The binder covers a mostly helical surface on the exodeoxyribonuclease 7 small subunit from Microbacteriaceae. Hydrophobic side chains, including a tryptophan, share this surface with several glutamates. The binder is an antibody Fv. Its structures and binding effects, however plausible, are computed predictions rather than measurements.

Target sequence: MASTPSTSRVSPGDAPTAGASTAGVSELSYEQARDELIRVVNDLEQGSSTLEQSLALWERGEALARRCEEWLIGAKARLDAARSASLSAANPGA

Starting binder: VH: EVQLVQSGAEVKKPGSSVKVSCKASGYTFSVHFMHWVRQAPGQGLEWIGYILPVIDRTKYAQKFQGRVTLTSDKSTSTAYMELSSLRSEDTAVYYCARLVSRNLVYDVWGQGTTVTVSS VL: DIQMTQSPSSLSASVGDRVTITCRASEHIHNRLSWYQQKPGKVPKLLIYNADSLEEGVPSRFSGSGSGTDFTLTISSLQPEDVATYYCQHSLRFPFTFGQGTRLEIK

Predicted complex (target, then binder):
């Protein structure tokens, strides 16, 4: 069977990443995603993986990086919301 | 449009430091490796190191270890390269370049920052 | 570190000539090789990735071939605007080192 995988020409940046190499990333905590991302980058720096494993590691690394970014954006949003709530509590009725 | 815009030319004395900025726009800055490459007059391209901003992960070429520091400011989407203990051999154009992880290529380059180290 | 060696260091050719530039890696890098063009006074521009894949917007007279340790960039019919220095670069593992460059001129 000749199968050319349907490849997205999605540019980097906000492109979604999906597939077997990204299984479970969406469920990771910040610390879990960061620690795994460090391991993935270490493996890529060593170059000891097969070509297929290396390509999968690059794909998983991107997903882990976006997961870390999601957490950091979410943490900032929660801090901003806490500041707003504190100001509202100090001035009830606003 | 993805752009990388670098700070202007610098003239420095031996023994001093230089800090070059690279402001990114048009993509999610924090999740892509930012690489730094230099080119001395009449010479080829030389890799300096990278930063992955989301976790502040850096790696430097052995030649620059101890003299280079790569940093980033995610709130301004800006990467920085600081090179200390400058010598005349550090006279070069310094580039930032974004690594595209899917193809492992530098698809966007900054315009370059000329650093001249003169005694 | 993986060493990338280009050959020749420079060459002159006539408009319309077929030009080949080679790049040799110090160890097996599969197809993890890219080619860049740098015109005088300009930033490098990507031509070829994954050894033989043409970047969007690059003229079809450019092609790449090879795998393992030996790679070739070919210009099928040299044009005046192809005057530049050409660099290969591997992307197997960090650091992604460059070849020393090949300067191409029109005679």
């Amino acid at each position: 069977m000749a199968s050319t995988p349907s490849t997205s020409r999605v540019s980097p940046g906000d492109a979604p990443t999906a597939g077997a190499s990204t299984a479970g990333v969406s469920e990771l905590s910040y610390e879990q995603a960061r620690d795994e991302l460090i391991r993935v980058v270490n493996d890529l720096e060593q170059g000891s993986s097969t070509l297929e494993q290396s390509l999968a590691l690059w794909e998983r690394g991107e997903a882990l990086a976006r997961r870390c970014e999601e957490w950091l954006i979410g943490a900032k949003a929660r801090l901003d919301a806490a500041r707003s709530a504190s100001l509202s509590a100090a001035n009830p009725g606003a | 449009e993805v752009q990388l815009v670098q700070s202007g030319a610098e003239v420095k004395k031996p023994g001093s430091s230089v800090k070059v900025s690279c402001k990114a726009s048009g993509y999610t800055f924090s999740v892509h490796f930012m690489h730094w490459v230099r080119q001395a007059p009449g010479q080829g391209l030389e890799w300096i190191g990278y930063i992955l901003p989301v976790i502040d992960r850096t790696k430097y070429a052995q030649k620059f270890q101890g003299r280079v520091t790569l940093t980033s400011d995610k709130s301004t989407s800006t990467a920085y390269m600081e090179l200390s203990s400058l010598r005349s051999e550090d006279t070069a154009v310094y580039y930032c370049a974004r690594l595209v992880s899917r193809n492992l290529v530098y698809d966007v380059w900054g315009q370059g920052t000329t650093v001249t180290v003169s005694s | 570190d993986i060493q990338m060696t280009q050959s020749p260091s420079s060459l002159s050719a006539s408009v319309g000539d077929r030009v080949t530039i080679t790049c040799r890696a110090s160890e097996h890098i599969h197809n993890r090789l890219s080619w860049y063009q740098q015109k005088p006074g300009k930033v490098p521009k990507l031509l070829i990735y994954n050894a033989d894949s043409l970047e969007e917007g690059v003229p079809s007279r450019f092609s790449g071939s090879g795998s393992g340790t030996d790679f070739t960039l070919t210009i099928s019919s040299l044009q005046p605007e192809d005057v530049a220095t050409y660099y290969c670069q591997h992307s197997l593992r960090f650091p992604f080192t460059f070849g020393q460059g090949t300067r191409l001129e029109i005679k």

Binder residues carry H: for the heavy chain or L: for the light chain, and residues without a prefix belong to the target. Numbering is sequential along each chain and follows no antibody scheme.

At the start, H:F33, H:L99, H:S101, H:L104, L:F94 and L:F96 surround W58. CDR-H2 meets L37, V41 and E45, CDR-H1 reaches E69, and CDR-L1 rests against L51.

## Step 1: H:R102K

Q: In which direction does H:R102K push predicted binding?

A: Upward, and the variant replaces the starting design as the running best. Neither arginine nor lysine keeps a steady hold on the target from this CDR-H3 position. The edit preserves the positive charge in a smaller group, but the contacts do not explain the gain.

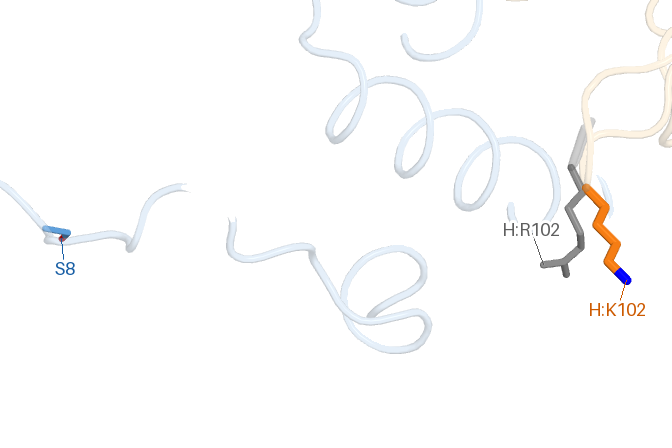
H:R102K is shown with target S8, with the old side chain gray, the new one orange and the target blue. Here and below, any dashes link polar atoms that lie close in one sampled model; some don't hold up in repeat predictions, and the text doesn't count them.

## Step 2: H:S101M

Q: Does the H:S101M variant show enhanced predicted affinity over the running best?

A: No, it is comparable, and serine stays. In CDR-H3, serine hydrogen-bonds to E62, whereas methionine lies against both W58 and E62. The added packing may roughly repay the lost bond.

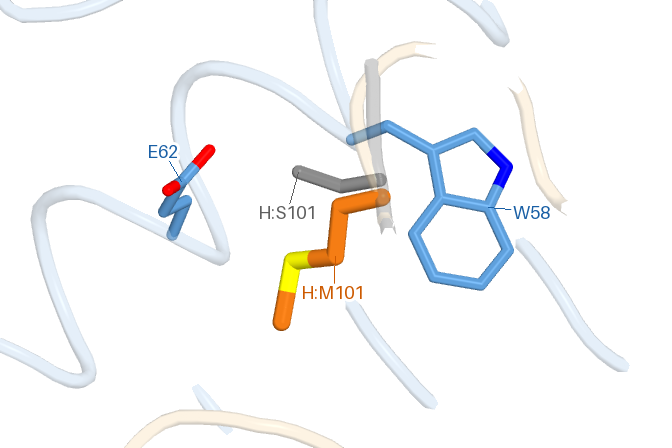
H:S101M is shown with W58 and E62, with the old binder laid onto the new pose.

## Step 3: H:S30K

Q: Is H:S30K good or bad news for predicted binding?

A: Bad news: modelled binding suffers greatly, and the edit is dropped. This CDR-H1 serine hydrogen-bonds to E69, while lysine merely rests against it. Opposite charges do not guarantee a salt bridge, and a short hydroxyl side chain probably suits the spacing better.

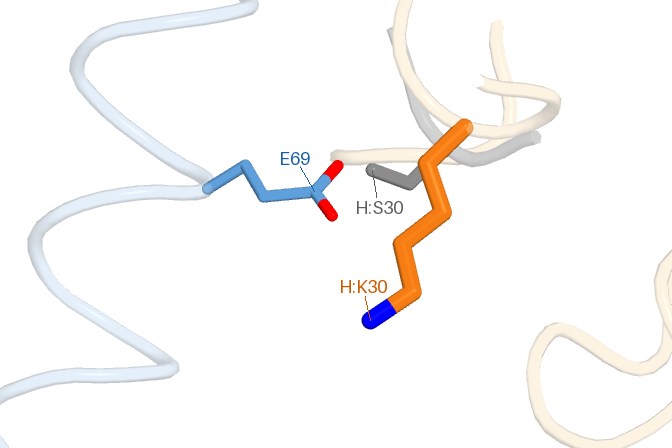
H:S30K is shown with target E69.

## Step 4: H:R57H

Q: What is the effect of H:R57H on computed affinity?

A: There is no discernible effect, so arginine remains. From CDR-H2, it touches V41, hydrogen-bonds to N42 and forms a salt bridge with E45. Histidine keeps the V41 contact and hydrogen-bonds to E45, which suggests that a smaller polar partner can stand in for the salt bridge.

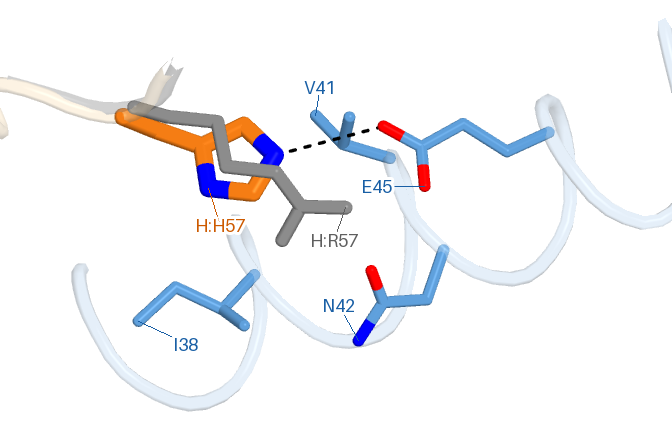
H:R57H is shown with I38, V41, N42 and E45.

## Step 5: H:S101L

Q: Which way does H:S101L move predicted binding?

A: Downward, and the running best stands. Leucine trades serine's hydrogen bond to E62 for packing against W58 and E62, while H:F33 loses touch with V41. Methionine makes the same trade at no evident cost, so the missing bond is an incomplete explanation. Leucine's branched shape may be harder to accommodate.

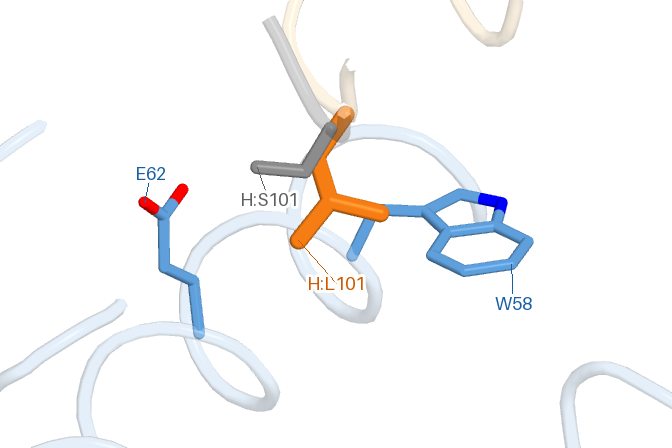
H:S101L is shown with W58 and E62.

## Step 6: H:V54I/H:S101N/H:L104R

Q: Does H:V54I/H:S101N/H:L104R enhance modelled affinity over the running best?

A: Yes, and all three edits carry forward. In CDR-H2, the larger isoleucine keeps valine's contacts with A65, C68 and E69, and neighbouring H:I55 gains I38. In CDR-H3, asparagine leans on W58 in place of serine's bond to E62. Arginine preserves leucine's W58 contact and adds a hydrogen bond to S54, as its long stem and polar tip allow. No single edit can be given the credit.

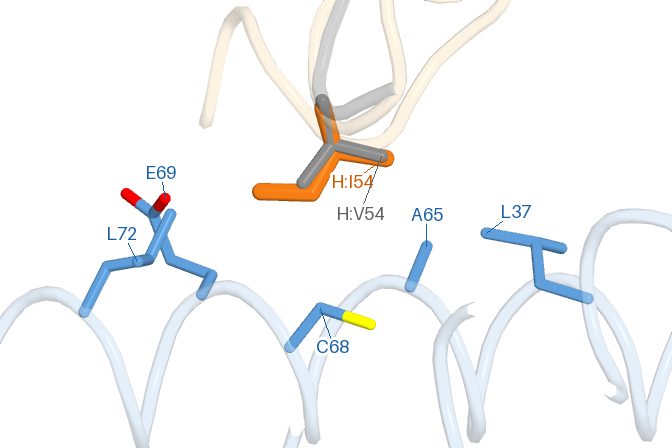
H:V54I is shown with L37, A65, C68, E69 and L72, with the old binder laid onto the new pose.

## Step 7: H:D107Y/L:L54E/L:L92A

Q: What kind of news is H:D107Y/L:L54E/L:L92A for predicted binding?

A: Unwelcome news: binding is expected to weaken, and none is kept. Neither H:D107 in CDR-H3 nor L:L54 in CDR-L2 steadily contacts the target, and nor do their replacements. In CDR-L3, alanine removes leucine's glancing touch on S54. The pose shifts and H:R104 leaves W58, suggesting an indirect effect that cannot be assigned to one edit.

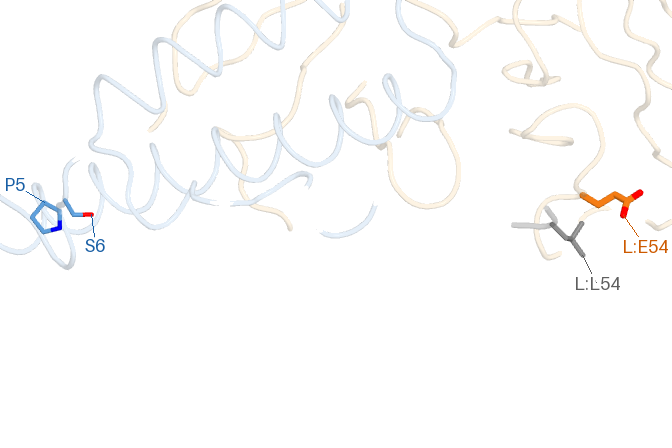
L:L54E is shown with target P5 and S6.

## Step 8: H:R57Y

Q: How does H:R57Y affect computed affinity?

A: It decreases, so arginine stays. Tyrosine keeps the V41 contact and the N42 hydrogen bond, and also reaches I38. At E45, packing and a hydrogen bond replace the salt bridge. Histidine also forgoes that bridge without evident penalty, so the bulkier ring may be the difficulty, despite its wider contacts.

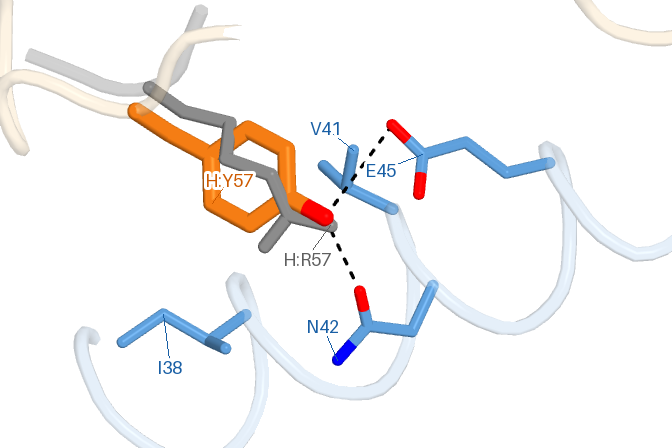
H:R57Y is shown with I38, V41, N42 and E45.

## Step 9: H:V31M/H:R98L/H:L99I

Q: In which direction does H:V31M/H:R98L/H:L99I push modelled binding?

A: Sharply downward, and the set is discarded. Methionine in CDR-H1 adds E69 to valine's contacts with A65 and R66. In CDR-H3, H:R98L removes a charge with no steady target contact before or after, and H:L99I gives up W58. The binder shifts, H:I54 loses A65, and L:F94 gains a backbone-to-backbone hydrogen bond with L44. Poorer packing around W58 may contribute, though the edits are not separated.

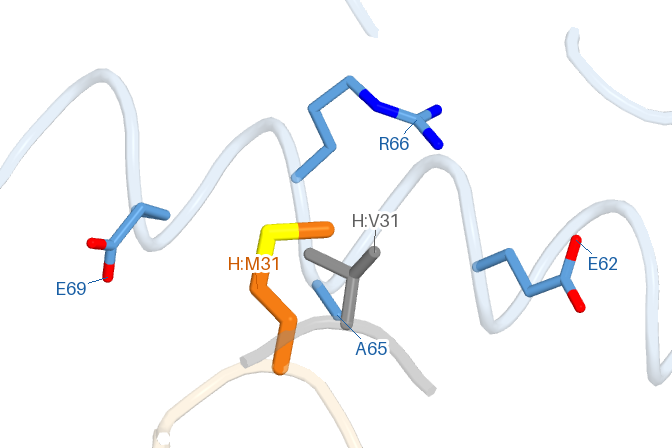
H:V31M is shown with E62, A65, R66 and E69.

## Step 10: H:I54V/H:N101M/L:R93N

Q: Is H:I54V/H:N101M/L:R93N predicted to bind more tightly than the running best?

A: No, its predicted affinity is greatly diminished, and nothing carries forward. Valine still meets A65, C68 and E69. Methionine adds G61 and E62 to asparagine's W58 contact, and the CDR-L3 edit preserves the contact with G47. Elsewhere, however, H:F33 loses W58 and L:R32 loses L51. The cost may lie there, since the edited sites themselves explain little.

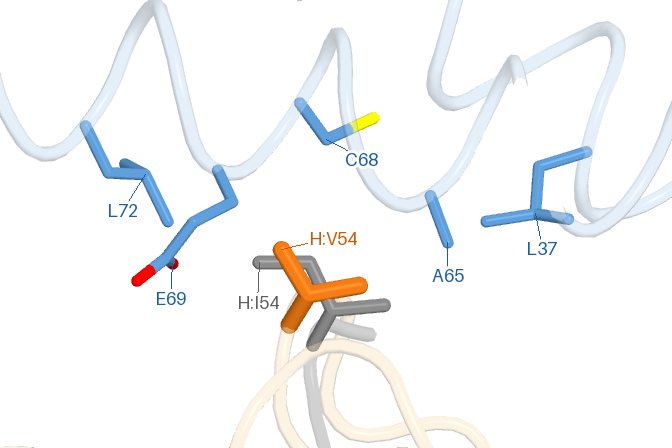
H:I54V is shown with L37, A65, C68, E69 and L72.

## Step 11: H:L52A/L:N31R/L:F94L

Q: Is H:L52A/L:N31R/L:F94L good or bad news for modelled binding?

A: Very bad news, and the running best is unchanged. Alanine in CDR-H2 lacks leucine's reach to L37, and arginine in CDR-L1 loses asparagine's faint contact with L51. In CDR-L3, leucine keeps E45 and gains packing and a backbone hydrogen bond with L44, but abandons W58.

In the shifted pose, H:V31 and H:H32 pick up E62, while H:F33 loses W58, H:I55 loses I38 and L:R32 loses L51. Shrinking two hydrophobic side chains plausibly removes more than the new contacts restore.

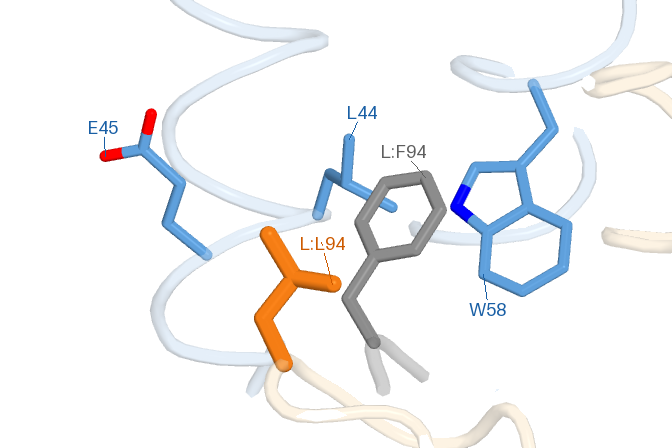
L:F94L is shown with L44, E45 and W58.

## Step 12: L:R32Q

Q: What effect does L:R32Q have on predicted affinity?

A: It increases, and this variant becomes the running best. Both side chains rest against L51 from CDR-L1, and L:F94 now also touches L44. Neutral glutamine may be a more comfortable neighbour for the hydrophobic L51 than charged arginine.

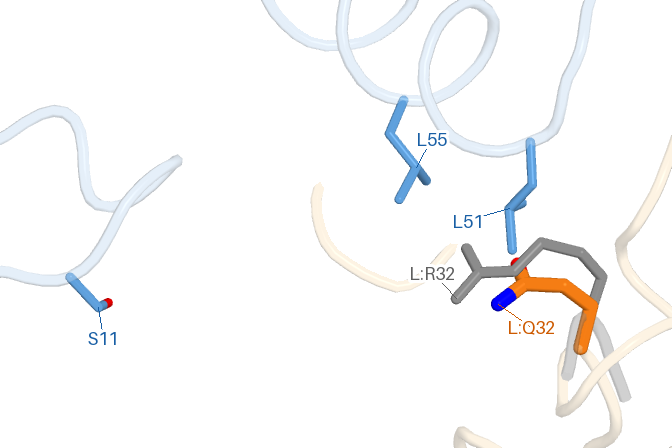
L:R32Q is shown with S11, L51 and L55.

## Step 13: H:S30T

Q: Which way does H:S30T push predicted binding?

A: It stays about level, and serine is retained. Threonine keeps the hydrogen bond to E69 and adds packing against it. Set beside the lysine result, this supports the idea that a short hydroxyl side chain matters here and that the extra methyl adds little.

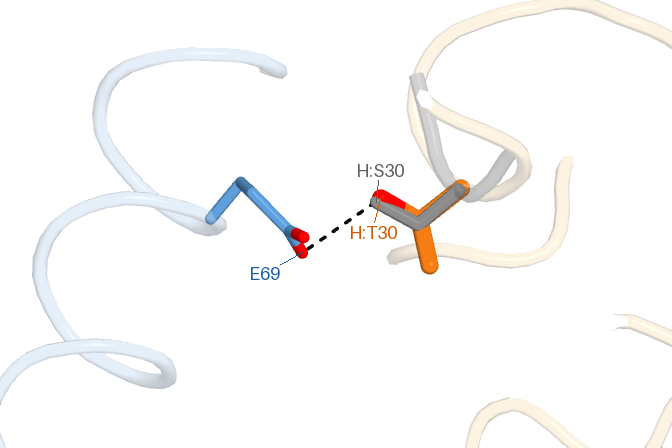
H:S30T is shown with target E69.

## Step 14: H:F33R/H:L52R/L:Q32D

Q: Does H:F33R/H:L52R/L:Q32D show enhanced computed affinity over the running best?

A: No, it is severely diminished, and the edits are dropped. The original residues contact W58, L37 and L51, respectively. The variant cannot be placed reliably on the target, so its contacts are unknown. Putting charges opposite these hydrophobic residues is a likely cause, though each edit's share is unclear.

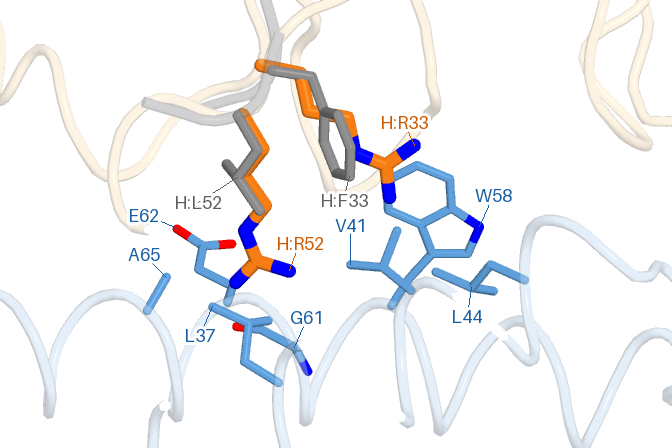
H:L52R and H:F33R are shown with target residues including L37, V41 and W58, with the variant laid onto the earlier design's pose.

## Step 15: H:R104I

Q: What news does H:R104I bring for predicted binding?

A: Bad news: modelled binding weakens, so arginine stays. Isoleucine keeps the W58 contact and adds L55. Meanwhile, L:H30 leaves L51 to hydrogen-bond with the backbone of S48 and S49, H:I55 loses I38, and L:R93 loses G47. The local hydrophobic gain seems to be outweighed by rearrangement elsewhere.

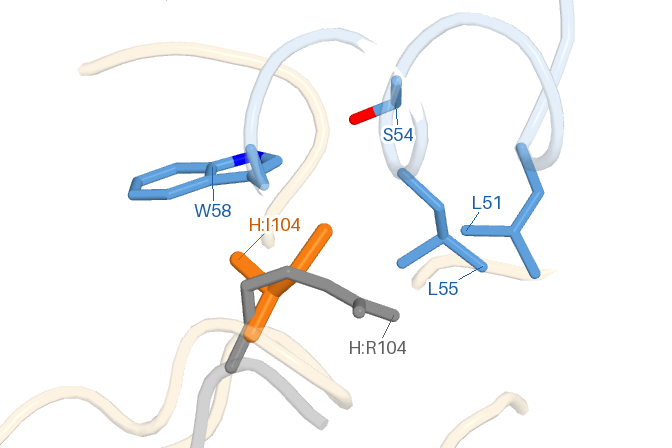
H:R104I is shown with L51, S54, L55 and W58.

## The resulting design

The overall best carries H:V54I/H:S101N/H:R102K/H:L104R/L:R32Q, from steps 1, 6 and 12. It is predicted to bind far better than the start, and its interface is modelled with confidence.

Final binder: VH: EVQLVQSGAEVKKPGSSVKVSCKASGYTFSVHFMHWVRQAPGQGLEWIGYILPIIDRTKYAQKFQGRVTLTSDKSTSTAYMELSSLRSEDTAVYYCARLVNKNRVYDVWGQGTTVTVSS VL: DIQMTQSPSSLSASVGDRVTITCRASEHIHNQLSWYQQKPGKVPKLLIYNADSLEEGVPSRFSGSGSGTDFTLTISSLQPEDVATYYCQHSLRFPFTFGQGTRLEIK

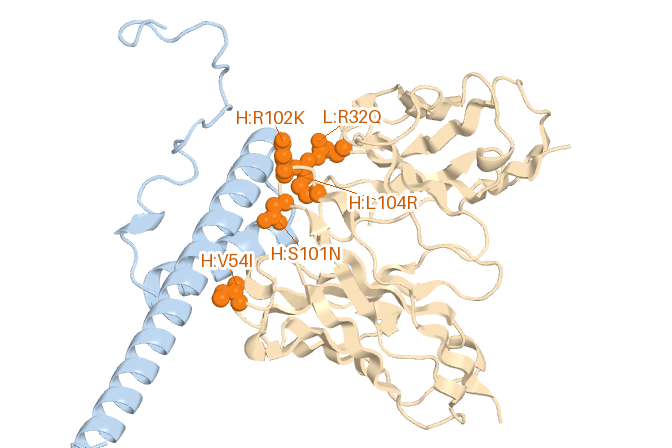
The whole final complex is shown with the target pale blue, the binder pale orange and the side chains that differ from the start as orange spheres.

## What this target wants

The predictions favor enclosing W58 with the aromatic H:F33, L:F94 and L:F96, supported by H:L99, H:N101 and H:R104. They also favor aliphatic side chains in CDR-H2, with H:L52 and H:I55 at L37, and H:I54 at A65 and C68. Much of this evidence comes from grouped edits, and L:F96 and H:I55 are never varied.

At the polar sites, they favor serine or threonine at H:30 for bonding to E69, and arginine or histidine at H:57 for E45. Glutamine is preferred to arginine at L:32 beside L51, arginine to isoleucine at H:104, and lysine to arginine at H:102, the last for no visible reason.

The predictions argue against lysine at H:30, tyrosine at H:57, leucine at H:101, and combinations that shrink or charge the hydrophobic residues at H:33, H:52 and L:94. They favor preserving the packing across the whole interface, especially around W58, over adding contacts at one edited site.